# Editing an antibody Fv against a heavy-metal-associated domain

The target was a heavy-metal-associated domain-containing protein from Actinomycetota, possibly represented here by a single domain.

Target sequence: MSETTLSIPGIHCEHCQSSIEGALGELEGVRSARVSVPERTVDVDYDESVVDIDAIKDTILEQGYDLPA

The site combined a histidine- and cysteine-rich loop and helix with two neighbouring loop regions.

Starting Fv: VH: QVQLQQSGAELMKPGASVKISCKSTGYDFTEYWMEWIKQRPGHGLEWIGEIFAGAGLTNYNEKFKGKATFTADTSSNTAYMQLSSLTFEDSAVYYCARFDYEDDAIGMSYWGQGTSVTVSS VL: DIVMTQSPSSLSASLGGRVTITCKASQDVRNMVGWYQHRPGKGPRLLIHYASNLAPGIPSRFSGGGSGRDYSFNISNLEPEDIATYYCLQTFNTPTFGGGTKLEIK

Predicted starting complex, target first:
């Protein structure tokens, strides 16, 4: 099990929160995804034997959000 | 009543650095992102980046990485932007603004008065 | 970056009239659009947020609408204080402003 925090500068309200948490919650291997609107971050707990960080990032990008380089 | 007070106008030479301040009153400085915006004559408004003083987080417009640096002092509720290696293209009015995320306003609800920076040899 | 194409770049209208300003985003910005007023010598002021919601203290003669990539902003019953430059701003991703619309009243 791994935990990561990703910065998503486009998180500006609860609509953004719902979109990101919903998409990550449907990704196999993700146990939880929690967005902080004030900090503009998502904390993800995931099974690294099932999903890797690149798949998590790709899911966020597919929702249309930029990720810092 | 929320208020953002910026430092005064700056006359600078090419190659120098300048540091602009934005002092907050009337709210919890650590709970909101502070935005920095450039208004160059004839070019409209540009987003430079932002700082969240509560956790020391920053985000920069890629165009301004290496040009702008954000810091904050939570004991004085003051955000800072430093512009380095000034050129004539850095001549502009610079604004700070608080980004609100509550249901009654999602956006830059409170703005400083602006700080004019003039780069001249 | 998301490009916000704002039209027109300038316009002139009569007191009591109505104007419409548009912004087209290069991609869907999910209503994360605000409209700002910038009068000379003052800081910008938020008028409309989340595409159509009036900001606190803003008169209802200002309005906004649209969705997806296409957003609009209207001022009805124009007053002399409305002389300003108006900007759209998307905040779905890296914030980007439209090019601005300079409004004059004749």
């Amino acid at each position: 099990m791994s935990e990561t925090t990703l910065s998503i500068p486009g998180i500006h309200c609860e609509h953004c929160q719902s979109s990101i948490e919903g998409a990550l919650g449907e990704l196999e291997g993700v146990r939880s995804a929690r967005v902080s609107v004030p900090e503009r971050t998502v904390d993800v707990d995931y099974d690294e034997s099932v999903v890797d960080i690149d798949a998590i990032k790709d899911t966020i990008l597919e929702q249309g959000y930029d990720l810092p380089a | 009543q929320v208020q953002l007070q910026q430092s005064g106008a700056e006359l600078m030479k090419p190659g120098a650095s300048v540091k602009i301040s934005c002092k907050s009153t009337g709210y919890d400085f650590t709970e909101y992102w502070m935005e920095w915006i450039k208004q160059r004559p004839g070019h409209g408004l540009e987003w430079i980046g932002e700082i969240f003083a509560g956790a020391g987080l920053t985000n920069y417009n890629e165009k301004f990485k290496g040009k702008a640096t954000f810091t904050a002092d939570t004991s004085s509720n003051t955000a800072y932007m430093q512009l380095s290696s000034l050129t004539f293209e850095d001549s502009a009015v610079y604004y700070c603004a608080r980004f609100d995320y509550e249901d009654d306003a999602i956006g830059m609800s409170y703005w400083g008065q602006g700080t004019s920076v003039t780069v001249s040899s | 970056d998301i490009v916000m194409t704002q039209s027109p770049s300038s316009l002139s209208a009569s007191l009591g009239g109505r104007v419409t300003i548009t912004c087209k985003a290069s991609q869907d910005v999910r209503n994360m659009v605000g409209w700002y007023q910038h009068r000379p010598g003052k800081g910008p002021r938020l008028l409309i947020h989340y595409a159509s919601n009036l900001a606190p203290g803003i008169p209802s003669r200002f309005s906004g609408g649209g969705s997806g990539r296409d957003y609009s902003f209207n001022i009805s019953n124009l007053e002399p204080e409305d002389i300003a430059t108006y900007y759209c701003l998307q905040t779905f991703n890296t914030p980007t402003f439209g090019g601005g619309t300079k409004l004059e009243i004749k």

HC and LC mark the binder's heavy and light chains, each numbered sequentially; unprefixed residues belong to the target. Initially, the HC mainly faced Val37 to Arg40, the LC covered Gln63 to Asp66, and both met the stretch from His12 to Cys16. All structures and binding outcomes were computed, not measured. Each step edited the best design so far, called the reference.

## Step 1: LC Q27L and LC N93W

LC Gln27 grazed Gly64, while LC Asn93 hydrogen-bonded to the Gly64 and Asp66 backbones and lay against Tyr65 and Asp66. The pair ranked worse. The leucine made no stable contact, and the tryptophan retained only packing against Asp66, suggesting that bulk could not replace the amide's hydrogen bonds.

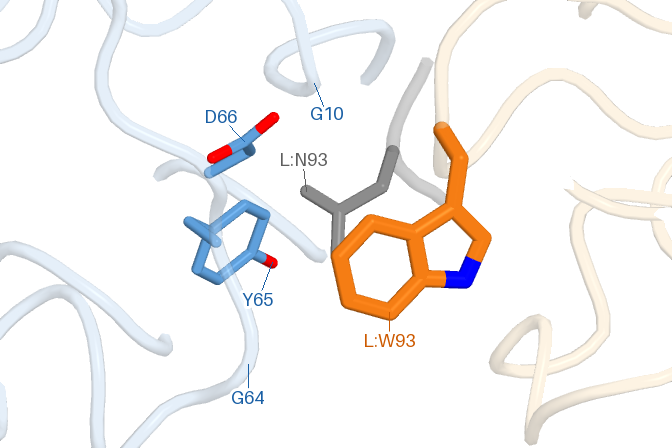
LC N93W near target Gly64, Tyr65 and Asp66, with the old side chain gray, the new one orange and target residues blue. Throughout, dashed lines are the polar contacts of just the one model drawn; the description keeps to bonds found in a majority of the models.

## Step 2: HC W33D and LC R30D

HC Trp33 hydrogen-bonded to the Pro38 backbone and rested on Glu39 and Arg40; LC Arg30 bonded to Ser19 and the Gln63 backbone. The variant scored far below the reference and could not be placed reliably. Short aspartates probably could not replace either hydrogen-bond donor.

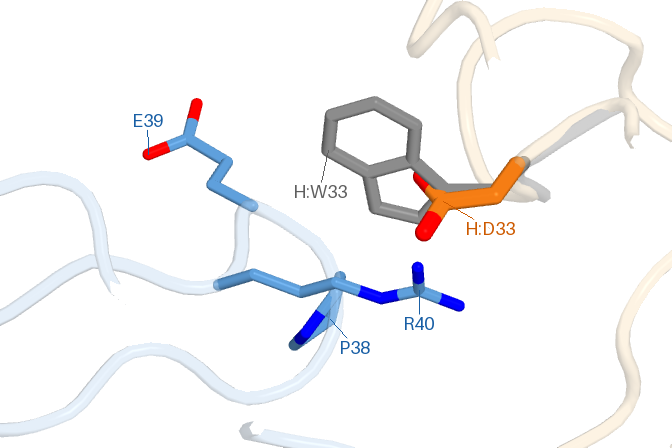
HC W33D, overlaid on the earlier design's pose, with target Pro38, Glu39 and Arg40.

## Step 3: HC F52L and LC T91K

HC Phe52 covered Pro38 and Glu39, and LC Thr91 met His12 through packing and a backbone hydrogen bond. Together the edits were predicted to be harmful. The resulting pose was too uncertain to explain why.

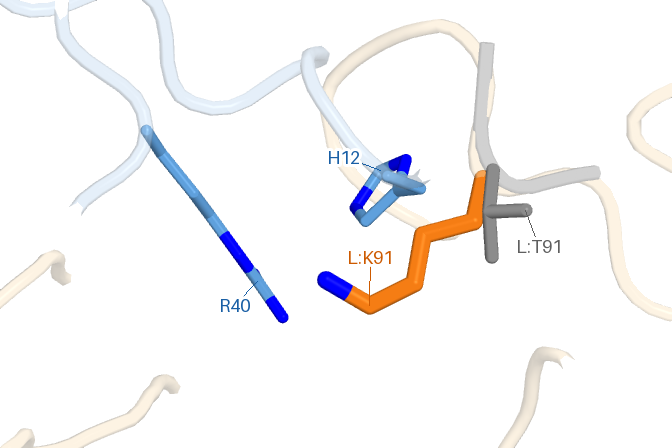
LC T91K with target His12 and Arg40.

## Step 4: HC F99M and LC Y50N

HC Phe99 lay against His12, and LC Tyr50 against His15. This variant ranked far worse, with no dependable pose. Removing aromatic partners from both histidines may have been responsible.

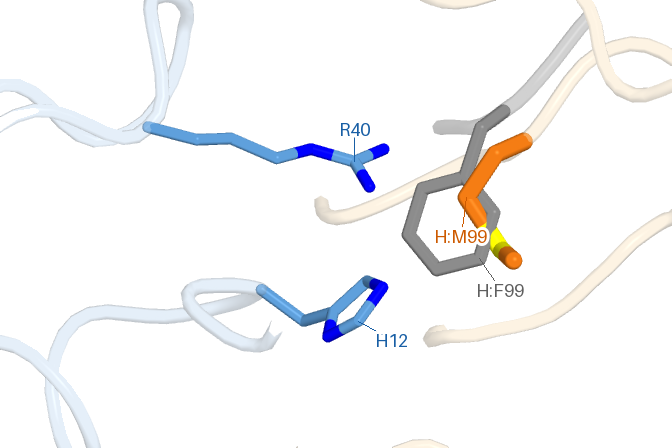
HC F99M with target His12 and Arg40.

## Step 5: HC F52Y and LC T91E

The edits again replaced HC Phe52, on Pro38 and Glu39, and LC Thr91, on His12. The pair scored above the reference and was carried forward. The tyrosine preserved the ring contacts, while the glutamate kept the backbone bond to His12 but lost the packing. Negative charge may suit the surroundings of His12 and Arg40, although no new salt bridge appeared and neither edit was tested alone.

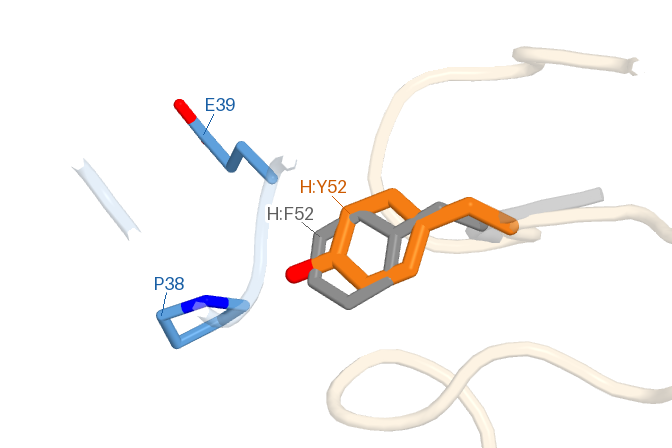
HC F52Y with target Pro38 and Glu39.

## Step 6: LC Y50S

In the new reference, LC Tyr50 both packed against and hydrogen-bonded to His15. The serine variant was expected to be a weaker binder. Serine made no lasting contact, and HC Ile106 and LC Met32 lost Cys13. Its hydroxyl probably lacked the reach that the ring had provided.

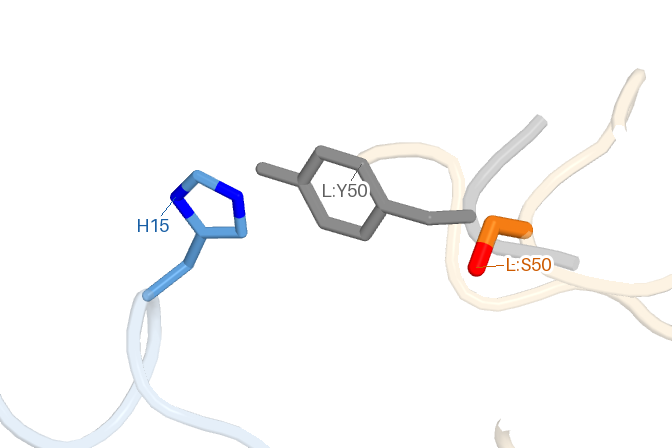
LC Y50S with target His15.

## Step 7: HC N59Q and HC F99R

HC Asn59 touched Pro9, and HC Phe99 touched His12. The pair was predicted to be tolerated, ranking about level with the reference, and was not kept. The glutamine hydrogen-bonded to Arg40, but the new arginine brought like charge near that residue, and the salt bridge from HC Glu35 to Arg40 disappeared. Gains and losses may have cancelled.

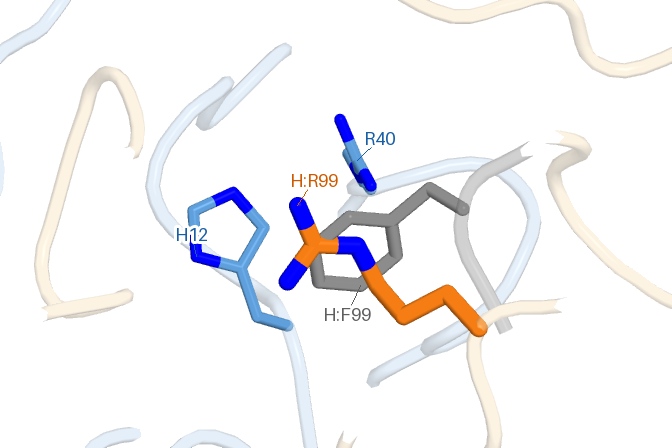
HC F99R with target His12 and Arg40.

## Step 8: HC Y101F and LC Y50T

HC Tyr101 rested on Val37 and Pro38, while LC Tyr50 engaged His15. The variant scored far below the reference, and its placement was unreliable. Step 6 suggested a cost from losing the LC tyrosine, but the missing HC hydroxyl may also have mattered.

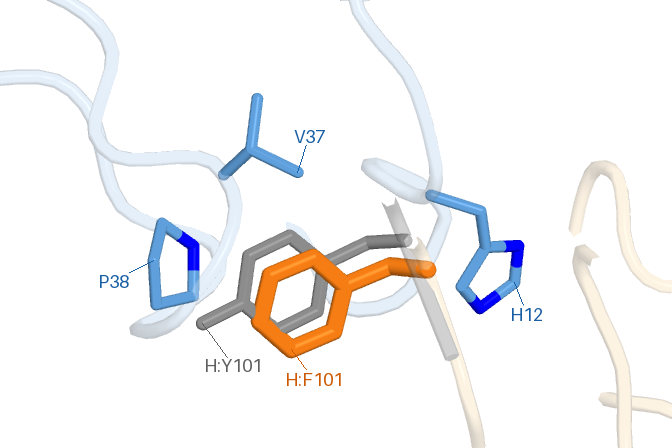
HC Y101F with target His12, Val37 and Pro38.

## Step 9: LC F92W

LC Phe92 lay across Gly64 and Tyr65. Tryptophan ranked worse. It contacted only Tyr65, and LC Asn93 lost its bond to the Asp66 backbone, suggesting that the larger ring disturbed the fit against this loop.

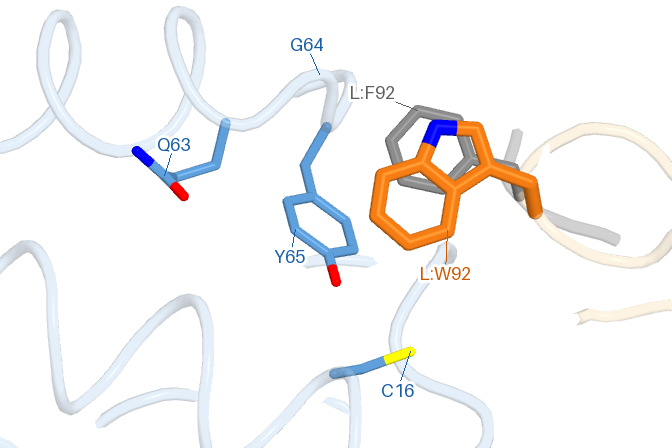
LC F92W with target Gln63, Gly64 and Tyr65.

## Step 10: HC E50I and HC D103S

HC Glu50 formed a salt bridge with Arg40, whereas HC Asp103 sat near the like-charged Glu14. The combination was predicted to be severely damaging and yielded no trustworthy pose. Losing the salt bridge plausibly outweighed any relief of repulsion.

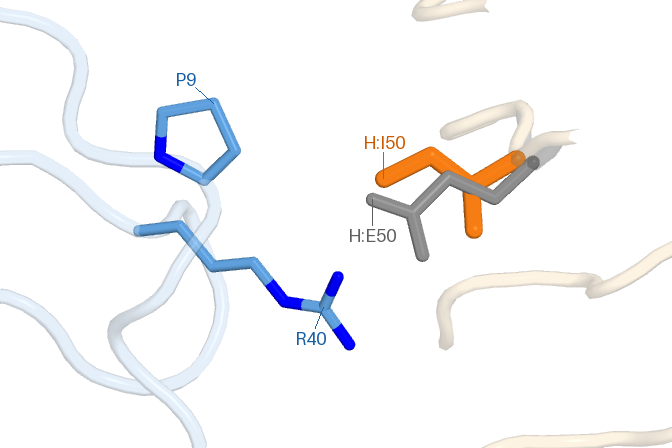
HC E50I, overlaid on the earlier design's pose, with target Pro9 and Arg40.

## Step 11: LC P95F

LC Pro95 had no consistent target contact. Phenylalanine was predicted to be advantageous and entered the reference. Its ring reached His12, and this added packing probably outweighed the loss of the HC Glu35 salt bridge to Arg40.

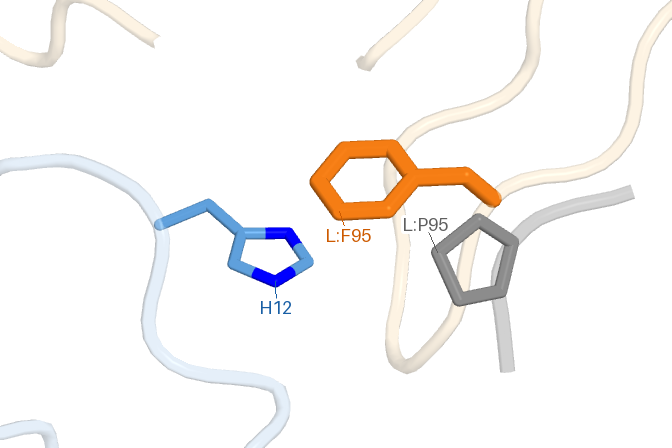
LC P95F with target His12.

## Step 12: HC E31K and HC F99H

HC Glu31 only brushed Pro38, and HC Phe99 lay against His12. The variant ranked better and became the reference. Both new residues made the same contacts as their predecessors, leaving the gain unexplained. Replacing glutamate with lysine might suit this acidic target, but the edits were not separated.

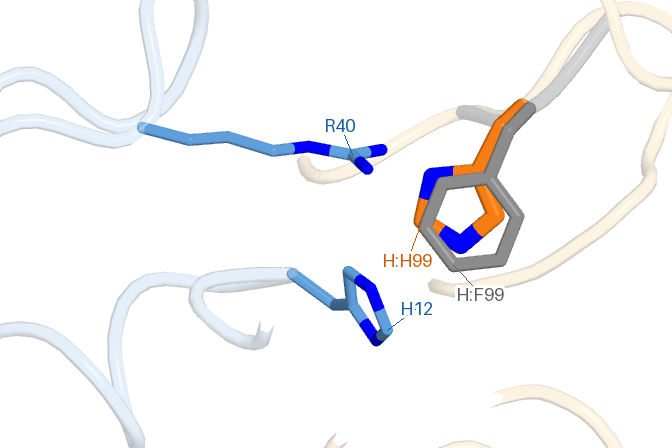
HC F99H with target His12 and Arg40.

## Step 13: LC E91P

LC Glu91 hydrogen-bonded through its backbone to His12. Proline scored far below the reference. It kept that bond and added packing against His12, but LC Tyr50 lost its hydrogen bond to His15 and LC Asn93 lost Tyr65. The rigid ring may have distorted the binder's loop, or the charge may have been useful.

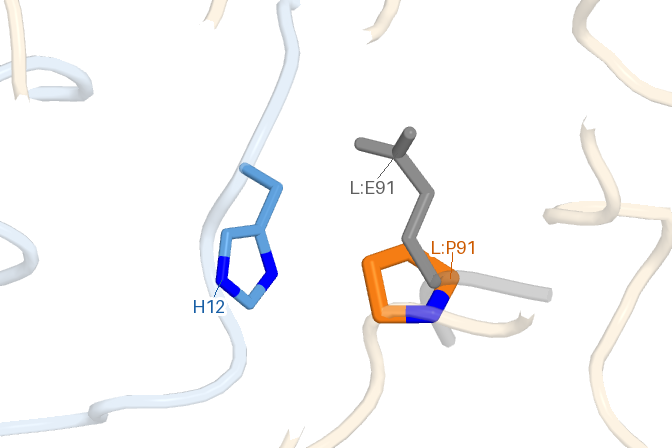
LC E91P with target His12.

## Step 14: HC Y101R and HC D103E

HC Tyr101 covered Val37 and Pro38, and HC Asp103 lay near Glu14. The variant was expected to be a much weaker binder. Both the packing and the like-charge pairing persisted, so these contacts explained little. Flexible, charged arginine may suit that nonpolar patch less well than a ring.

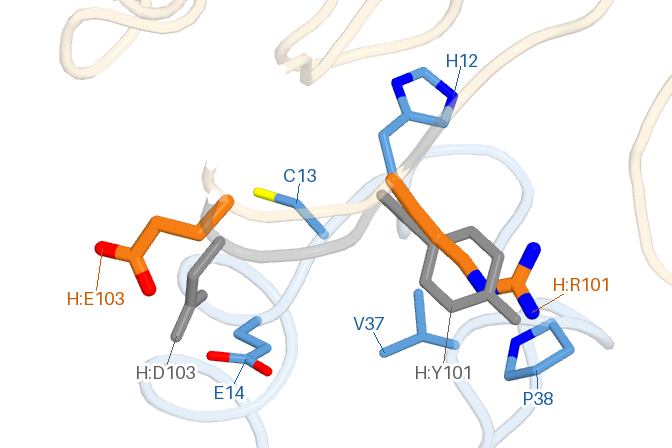
HC Y101R and HC D103E with target Glu14, Val37 and Pro38.

## Step 15: LC R30L and LC N93T

LC Arg30 hydrogen-bonded to the Gln63 backbone. LC Asn93 bonded to the Gly64 and Asp66 backbones and, by now, through its own backbone to His12. The pair ranked far worse. The leucine settled against Gly64 and Tyr65, while the threonine merely skimmed Pro9, Gly10 and His12. Nonpolar contact apparently did not compensate for the lost hydrogen bonds.

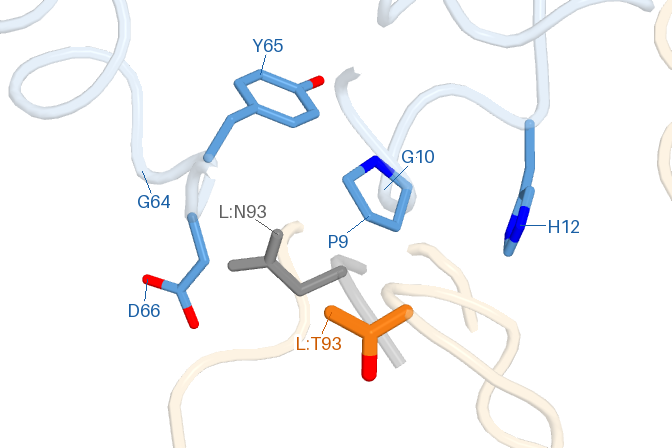
LC N93T with target His12, Gly64, Tyr65 and Asp66.

## Step 16: HC D103N and LC F92Y

HC Asp103 neighboured Glu14, and LC Phe92 covered Gly64 and Tyr65. The edits were predicted to be very harmful, although the asparagine hydrogen-bonded to Glu14 and His15 and the tyrosine to the Gln63 backbone. The ring left Tyr65, and LC Asn93 lost its Asp66 backbone bond, as in step 9. These losses may have contributed but did not clearly explain so large a drop.

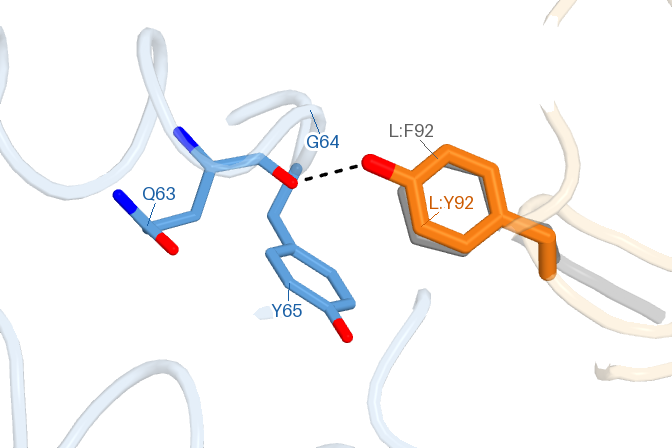
LC F92Y with target Gln63, Gly64 and Tyr65.

## Step 17: HC I106P and LC Y50I

HC Ile106 touched Cys13, and LC Tyr50 engaged His15. The variant scored far below the reference. The proline still met Cys13, but the isoleucine found no stable partner. Losing the tyrosine's contact with His15 probably contributed again, and proline may also have reshaped the third HC binding loop.

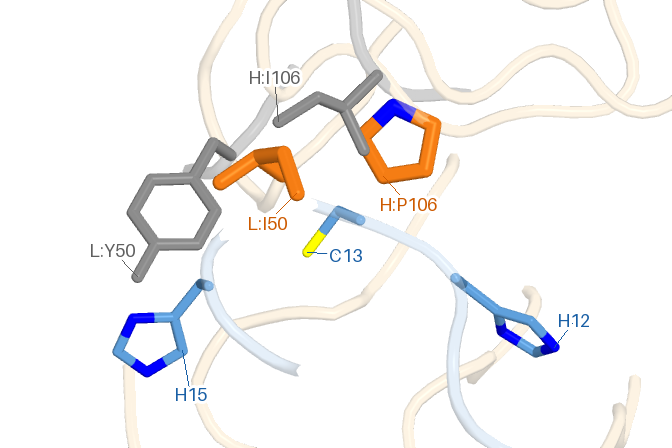
HC I106P and LC Y50I with target His12, Cys13 and His15.

## Step 18: LC N93G and LC F95L

LC Asn93 linked His12 with Gly64, Tyr65 and Asp66, while LC Phe95 rested on His12. The pair was predicted to be highly damaging. The leucine still touched His12, but the glycine kept only the backbone bond to it. Loss of the amide's contacts was a likely cause, though it was not isolated.

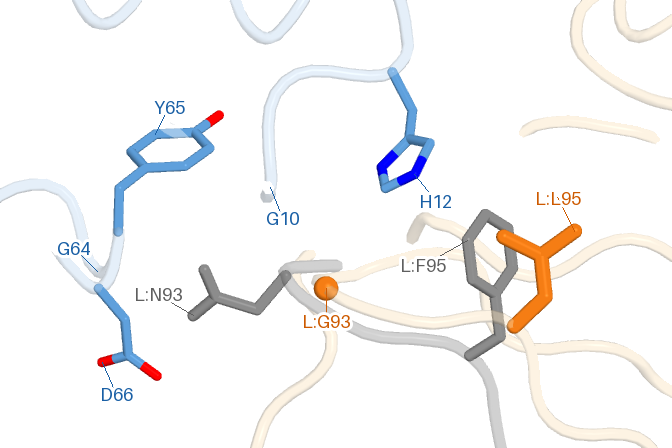
LC N93G and LC F95L with target His12, Gly64, Tyr65 and Asp66.

## Final design

The best design came from step 12 and carried HC E31K, F52Y and F99H with LC T91E and P95F. It ranked far better than the start, and its interface was predicted with confidence.

Final Fv: VH: QVQLQQSGAELMKPGASVKISCKSTGYDFTKYWMEWIKQRPGHGLEWIGEIYAGAGLTNYNEKFKGKATFTADTSSNTAYMQLSSLTFEDSAVYYCARHDYEDDAIGMSYWGQGTSVTVSS VL: DIVMTQSPSSLSASLGGRVTITCKASQDVRNMVGWYQHRPGKGPRLLIHYASNLAPGIPSRFSGGGSGRDYSFNISNLEPEDIATYYCLQEFNTFTFGGGTKLEIK

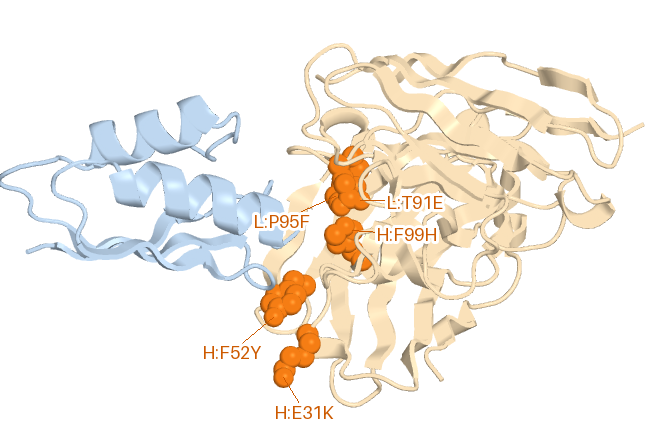
The final complex, with the target pale blue, the binder pale orange and side chains that differ from the start as orange spheres.

## What the predictions favored

Around the target's histidines, the predictions favored rings: LC Phe95 against His12 and LC Tyr50 against His15, each supported by a single edit. LC Glu91 and HC His99 also met His12, though each arrived with a second edit.

From Gln63 to Asp66, they favored hydrogen bonds to the target's backbone, supplied by the small amide of LC Asn93 and by LC Arg30. Beside these, LC Phe92 ranked better than a bulkier tryptophan.

From Val37 to Arg40, the preferred design retained aromatic cover from HC Trp33, HC Tyr52 and HC Tyr101, with acidic HC Glu50 opposite Arg40. The evidence here came only from paired edits.

The predictions argued against proline at LC position 91, larger rings at LC position 92, and variants lacking LC Tyr50 or LC Asn93. Extra contacts alone did not signal improvement: several variants gained them, lost established hydrogen bonds and ranked far worse.